# Side-chain swaps in a minibinder against a Cutibacterium DUF304 protein

An arginine on a helix of the target, a DUF304 domain-containing protein from Cutibacterium, faced two glutamates and a lysine of the starting 82-residue minibinder. All structures and binding effects here were computed and would need experimental confirmation.

Target: MFIDNSAGPREFGPNDDASLELPAEGAYRVQEALRVMGWDPHHPRVFSQARGLVPVWLPLTAEITWGMLSIFLSNSDGIRDSIGGWFCFIFFLGTPVWILSDVTLRRYGVDYDKIWTRFGPFFYHQIRFTDITRFDIGGHRYKIWAGKTKINIDYHRYDYALVHLRLAEELHHRHIQLPQANITDPNWDEQAQIWRNILAADAYREHRDFYNTNPEQLAHLNALTPPPHHYDN

Starting binder: GGGFFLVHLALIISLRIFFKKAKKFLQNPNFDLNDPEDREELEEIAILYETYTELYPEIFEEELKKFFPKASSRERFREYFQ

This is the structural model for those sequences.
């Protein structure tokens, strides 16, 4: 039995056309866009800290806020009458609100030229890859410096293949302070080889199909792991 | 008491905000994959959809029926994220 293109009984009447409310062609575009967004590591990306956690954190914050406000307004056990009570109120009310604000407003972005972070309309920091002086990437650390300016990421679910590629490119032609070696240390060259390998491997691993179907890009990535002939400083 | 009611109300409000945001984005055919803001918004909507349907499937379906009363519209909305 063939199933035709109709999706069950049709509804007719004013304002009952699903194509006007949600276009069918739009579904294909969105499905393709979601599939494509992780394909090419070179496109600019913007990431949120933990957007999937908002449905968890919002109800928890509402419960904690209401509970603390209710205790404070009723003055149970004289909590408003001591400085310790005010400290507890501010800390336990402020902490969940701050966490929810960070989860909802914090953004990280990367393009070929720079990495940046912002907190809503209030704070913006950026570091150009050409200006990076130091990085520290580990299991619980993701830190990038340009002199005194630092971008610090404590959450590693993001696809930062472009960051790893750009760091590998910068490390291939100039000296950067490594997590385990200062530029003047005698083991810097050994550590730089390790880090060129790590950064290139991380970029490749996350976008394996892209590199395997784009031999010029794969050749470029493979050219980053040997030591350079010369450093620009 | 009041804690359970407030958590349930917060979920309903957050779902209604999500459905409004998702509908507005999905009705706009001109999003651009080269614009990082459009990519971020699309990814946000997809992640929220997955999270709500995993954590709160009954409340999600209840509020989906209220926001899209027509079954064809509900099925079209679900189709976007499959």
């Amino acid at each position: 039995m063939f199933i035709d293109n109709s999706a069950g009984p049709r509804e007719f009447g004013p304002n009952d056309d699903a194509s006007l409310e949600l276009p069918a062609e739009g579904a294909y575009r969105v499905q393709e866009a979601l599939r494509v967004m992780g394909w090419d590591p070179h496109h600019p990306r913007v990431f949120s800290q933990a957007r999937g956690l908002v449905p968890v954190w919002l109800p928890l914050t509402a419960e904690i806020t209401w509970g603390m406000l209710s205790i404070f307004l009723s003055n149970s056990d004289g909590i408003r009458d001591s400085i310790g009570g005010w400290f507890c109120f501010i800390f336990f009310l402020g902490t969940p609100v701050w966490i929810l604000s960070d989860v909802t407003l914090r953004r990280y972005g990367v393009d070929y030229d720079k990495i940046w972070t912002r907190f809503g309309p209030f704070f913006y920091h950026q570091i150009r890859f050409t200006d990076i002086t130091r990085f520290d990437i580990g299991g619980h650390r993701y830190k990038i410096w340009a002199g005194k300016t630092k971008i610090n990421i404590d959450y590693h679910r993001y696809d930062y293949a472009l960051v790893h590629l750009r760091l590998a490119e910068e490390l291939h032609h100039r000296h950067i302070q490594l997590p385990q070696a200062n530029i003047t240390d005698p083991n810097w060259d050994e550590q730089a080889q390790i880090w060129r390998n790590i950064l290139a491997a991380d970029a490749y691993r996350e976008h394996r199909d892209f590199y395997n179907t784009n031999p010029e890009q794969l050749a470029h990535l493979n050219a980053l792991t040997p030591p350079p002939h010369h450093y620009d400083n | 008491g009041g804690g359970f009611f407030l958590v349930h109300l917060a979920l309903i409000i957050s779902l209604r905000i999500f459905f409004k945001k998702a509908k507005k984005f999905l009705q706009n055919p001109n999003f651009d994959l080269n614009d990082p803001e459009d990519r971020e918004e699309l990814e946000e909507i997809a992640i929220l959809y997955e999270t709500y349907t995993e954590l709160y499937p009954e409340i999600f379906e209840e509020e989906l029926k209220k926001f899209f009363p027509k079954a064809s519209s509900r099925e079209r909305f679900r189709e976007y994220f499959q």

That arginine was target R51. Each step was compared with the parent, the best design up to that point, and every swap was in the binder.

## Step 1: S14D

Predicted binding after S14D was better than the parent's. Serine, in helix 1, had only grazed target L58. Aspartate formed a salt bridge with target R51 and packed against P55, so charge pairing probably helped. The variant became the parent.

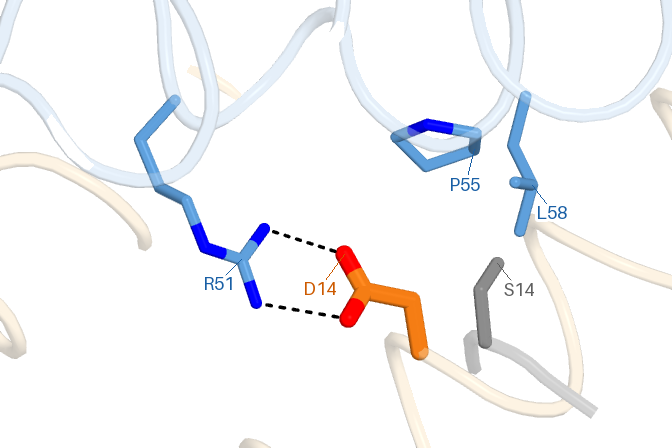
S14D near target R51, P55 and L58, with the old side chain gray, the new one orange and target residues blue. These views use one predicted model apiece and draw its polar contacts as dashes; some don't hold up in repeat predictions, and the text doesn't count them.

## Step 2: I17W+E43Q+E50G

This variant lost much of its predicted affinity and had no reliable pose. Binder E43 had paired with target R45, while I17 and E50 had lacked steady contacts. Glycine may have destabilized helix 2, but no swap was isolated. The parent stayed.

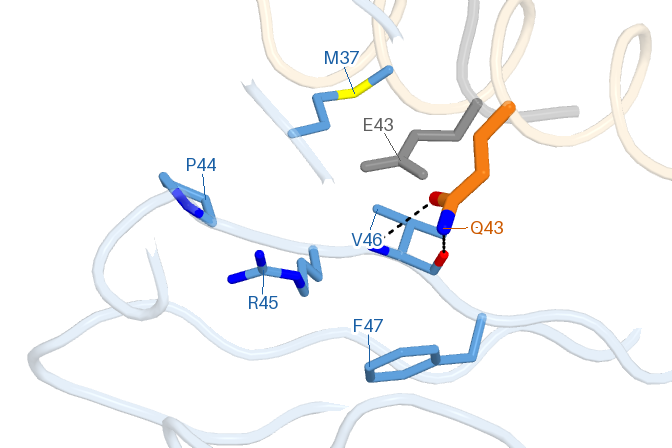
E43Q beside target M37, P44, R45, V46 and F47.

## Step 3: I17W+F31W+E43Q

The modelled interface was plausibly more stable. In a shifted pose, W17 lay against target R118 and P121, good partners for a broad ring. Loop residue W31 kept phenylalanine's contacts with target R29, V30 and A33. Q43 traded the salt bridge for a hydrogen bond to the target's P44 backbone.

All three were carried forward. Two had appeared in step 2, casting suspicion on E50G there, although F31W also differed.

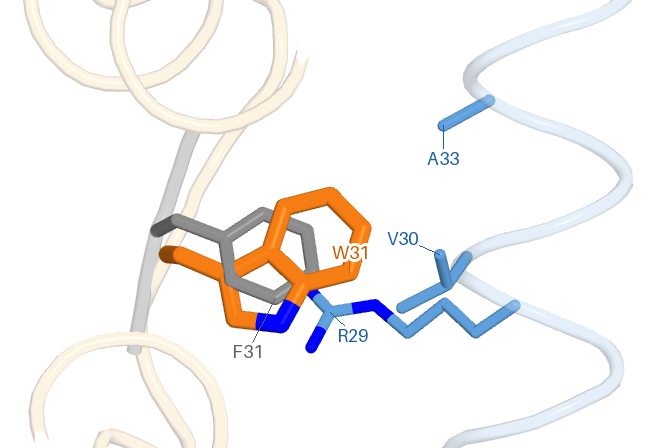
F31W near target R29, V30 and A33, with the old binder laid onto the new pose.

## Step 4: L33I

The L33I variant was expected to bind on par with the parent. Both isomers packed from the loop onto target A33 and M37, so branching seemed to matter little. The swap was not kept.

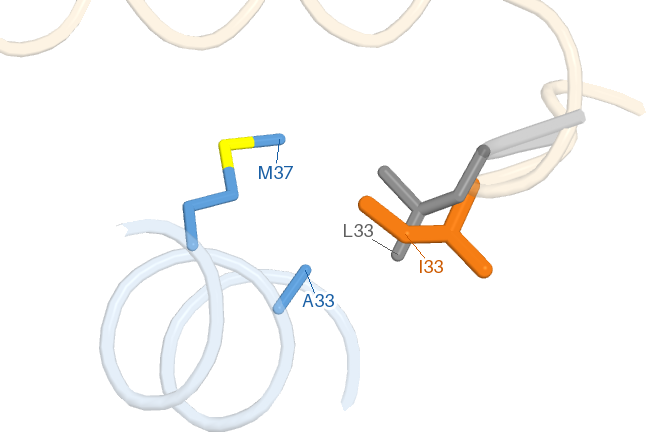
L33I beside target A33 and M37.

## Step 5: G3L+D14R+L55I

Computed binding was far worse than the parent's, with no dependable pose. Binder G3 had brushed target V97, and L55 had rested on A50 and V54. D14, by now paired with target R107, became a like charge, a plausible but unisolated cause. The set was dropped.

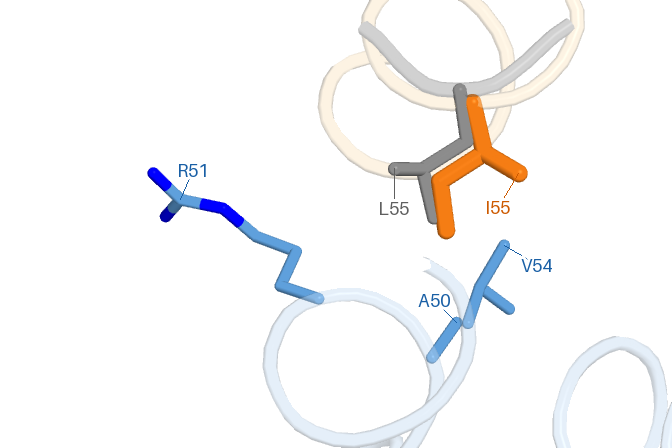
L55I near target A50, R51 and V54, with the variant laid onto the earlier pose.

## Step 6: A71K

The A71K variant kept its predicted affinity. Neither side chain at this helix 4 position held a steady target contact, which probably explained the indifference. Alanine stayed.

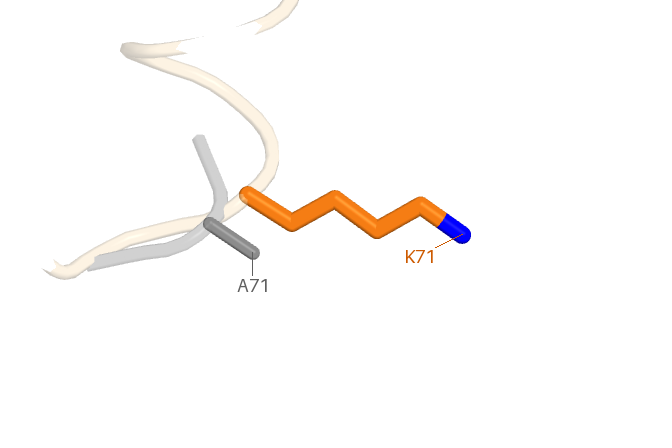
A71K, with no target residue close enough to draw.

## Step 7: K23W+P29Y+Y56T

The modelled interface was plausibly far less stable, and no convincing pose emerged. The parent's K23 had formed a salt bridge with target E21, its P29 a backbone hydrogen bond with R29, and its Y56 a hydrogen bond with T104. Disturbing any of them could have mattered, and all three swaps were discarded.

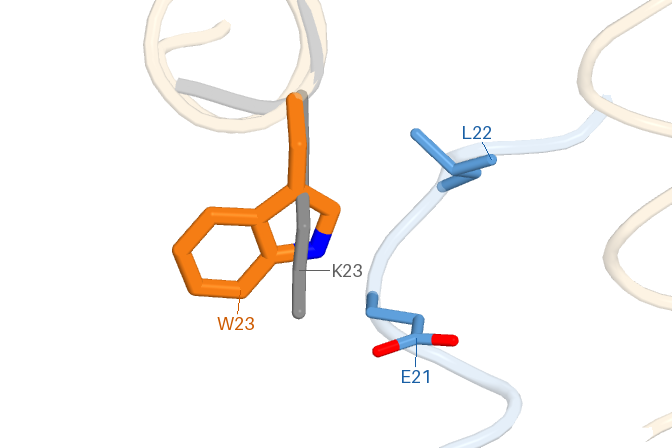
K23W near target E21 and L22, with the variant laid onto the earlier pose.

## Step 8: L42I+Q43N

Binding was expected to match the parent's. In helix 2, I42 retained target V30 and M37 but lost L34. The shorter amide of N43 still hydrogen-bonded to the target's P44 backbone, apparently preserving the role of glutamine. The parent stayed.

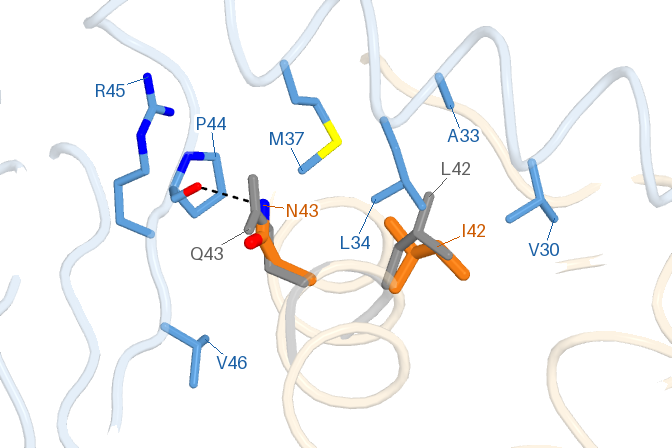
L42I+Q43N among target V30, A33, L34, M37, P44, R45 and V46.

## Step 9: I47F

Predicted binding after I47F surpassed the parent's. Isoleucine had scarcely reached target V46 and S48. The longer aromatic side chain packed on both and on the target's own F47, likely filling space between helix 2 and this strand. The swap was carried forward.

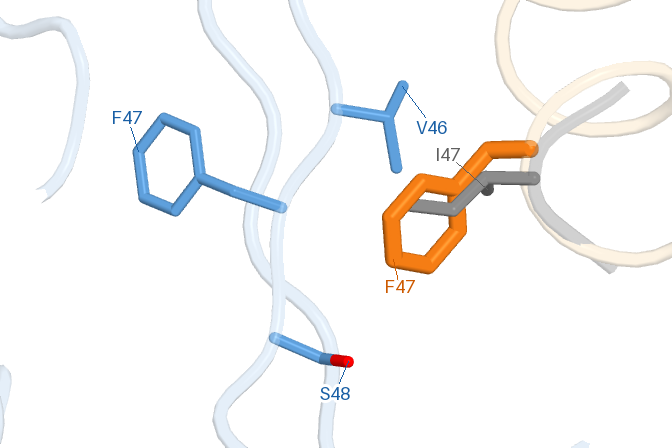
I47F beside target V46, F47 and S48.

## Step 10: D14L+S72R

This variant lost predicted affinity heavily, and the pose moved. Binder R72 found a salt bridge with target D17, where serine had only skimmed A18. L14, however, gave up aspartate's bridge with target R107 and its packing on L105, G120 and P121. As in step 5, losing the acid was a likely but unproven cause. Neither swap was kept.

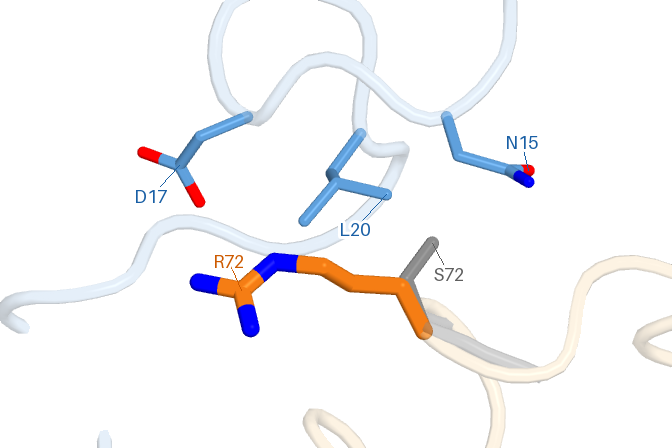
S72R near target N15, D17 and L20, with the old binder laid onto the new pose.

## Step 11: F4S+W17E+E44D

The computed interface was plausibly much less stable. Binder F4 had covered target T61, A62 and T65, and W17 had covered R118 and P121; their polar replacements held no steady contact. In the shifted pose, D44 paired with target R51 instead of glutamate's partners, R107 and R118. Lost aromatic packing and shorter reach may both have contributed. The set was dropped.

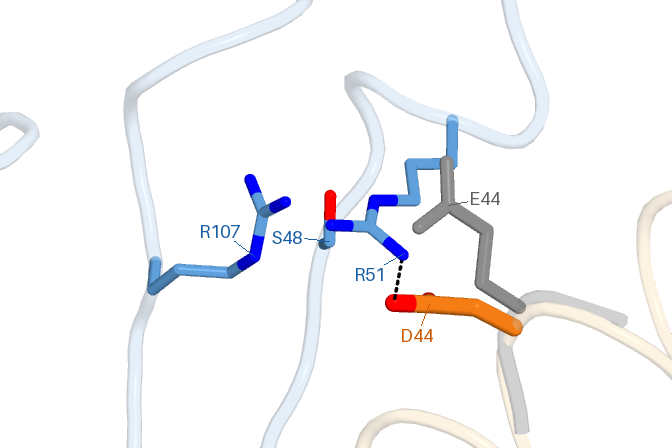
E44D near target S48, R51 and R107, with the old binder laid onto the new pose.

## Step 12: G1A+F4L+Q82E

The variant was expected to bind about as well as the parent. Binder L4 lost target T61 but still packed on A62 and T65, suggesting that an aliphatic group could serve. Both terminal residues had only glancing contacts before and after. The parent stayed.

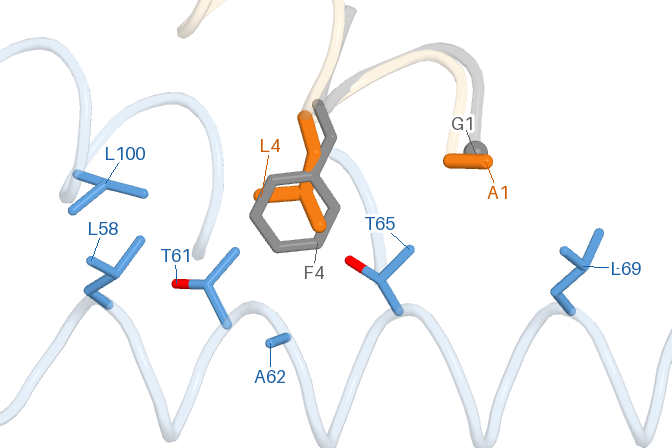
G1A+F4L near target L58, T61, A62, T65, L69 and L100.

## Step 13: L33I+R39A

Modelled binding was better than the parent's. Binder A39, in helix 2, kept target P44 but released M37 and H43, while I33 added V36 and H43 to its contacts. L33I alone had been neutral on an earlier parent, so removing the bulky arginine may have let the loop settle closer. Both swaps were carried forward.

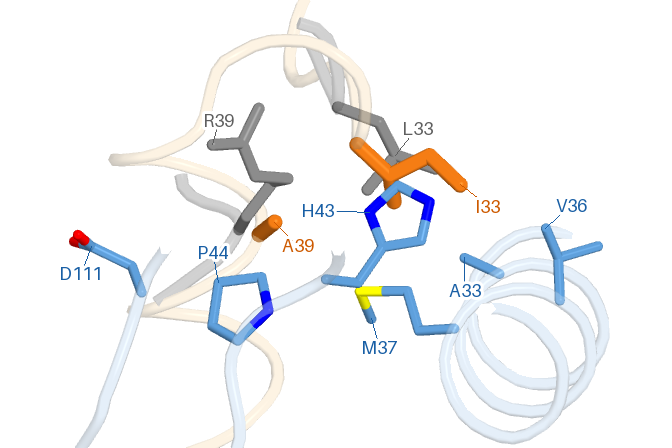
L33I+R39A among target A33, V36, M37, H43, P44 and D111.

## Step 14: Q43R+E44M+F47L

This variant suffered a large loss of predicted affinity, and its pose shifted. Binder R43 lost the hydrogen bond to target P44 and sat near the like-charged R45. M44 could not replace the salt bridges with target R107 and R118, and L47 had no lasting contact. Blame could not be divided, and the set was discarded.

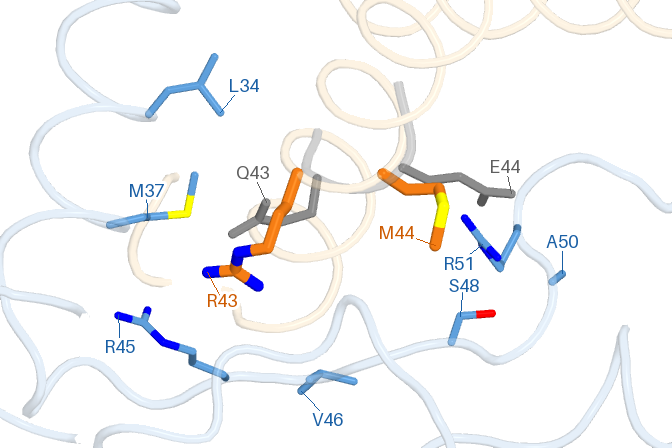
Q43R+E44M near target L34, M37, R45, V46, S48, A50 and R51, with the old binder laid onto the new pose.

## Step 15: K23I

The modelled interface after K23I was plausibly far less stable. Lysine's salt bridge with target E21 vanished, isoleucine found no steady partner, and helix 1 lost contacts with target S101, G120 and F122. This single swap suggested that the charge pair helped position the helix, consistent with step 7. Lysine stayed.

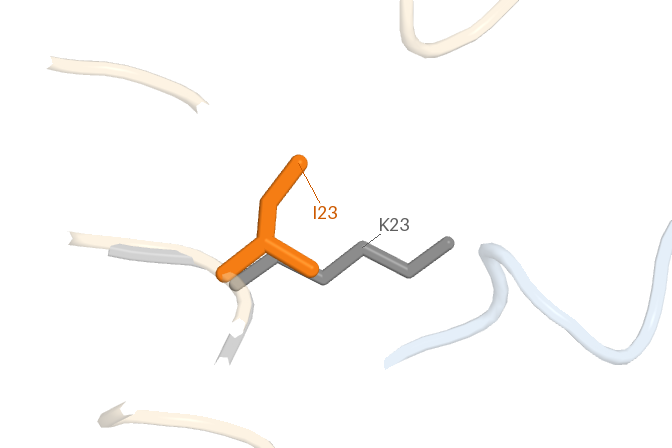
K23I, with the old binder laid onto the new pose and no target residue close enough to draw.

## Step 16: F4L

The F4L variant was expected to bind on par with the parent. Leucine packed on target T61 and T65 as phenylalanine had, so the ring seemed dispensable, echoing step 12. The parent stayed.

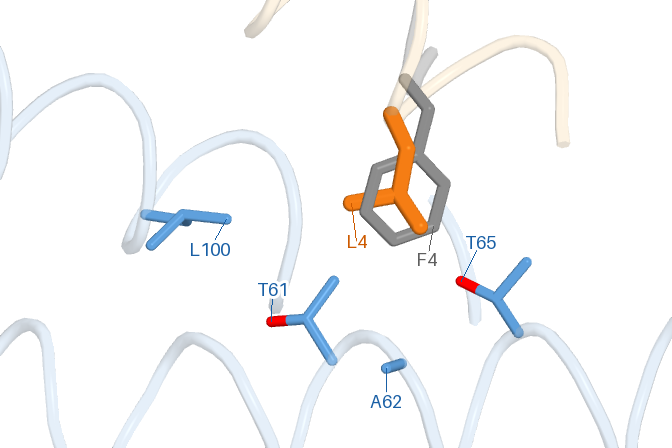
F4L near target T61, A62, T65 and L100.

## The resulting design

The best design came from step 13 and carried S14D+I17W+F31W+L33I+R39A+E43Q+I47F. It had a confident modelled interface and far better predicted binding than the start.

Best binder: GGGFFLVHLALIIDLRWFFKKAKKFLQNPNWDINDPEDAEELQEIAFLYETYTELYPEIFEEELKKFFPKASSRERFREYFQ

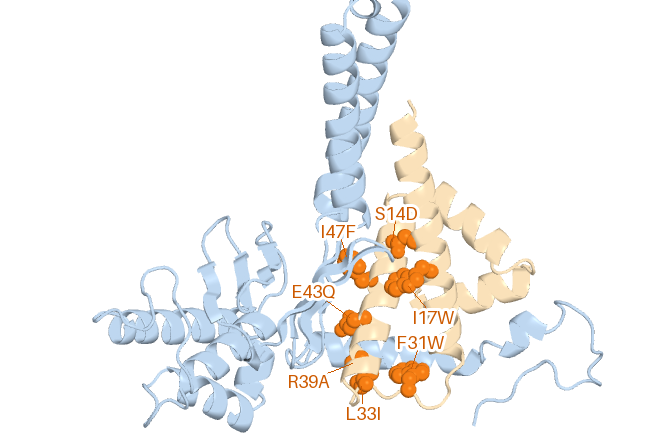
The whole complex, with the target pale blue, the binder pale orange and side chains that differ from the start as orange spheres.

## What the predictions favored

The predictions favored complementary charges: binder D14 and E44 facing target R107, with E44 also reaching R118, and binder K23 facing target E21. Target R51 ended up paired with binder E50 and E54. Single swaps supported the charges at 14 and 23 most directly.

They also favored an aromatic at binder position 47 against target V46, F47 and S48. With less direct evidence, they favored W17 over target R118 and P121, an amide at 43 for the P44 backbone, and a small residue at 39 alongside I33. Binder W31, L42 and Y80 covered the nonpolar helix face around target V30, and position 4 accepted phenylalanine or leucine.

The changes to avoid, on these predictions, were removing the charge at binder position 23 and, judging from combined swaps, replacing the acid at 14, shortening or neutralizing E44, placing arginine at 43 or glycine at 50, and making positions 4 and 17 polar.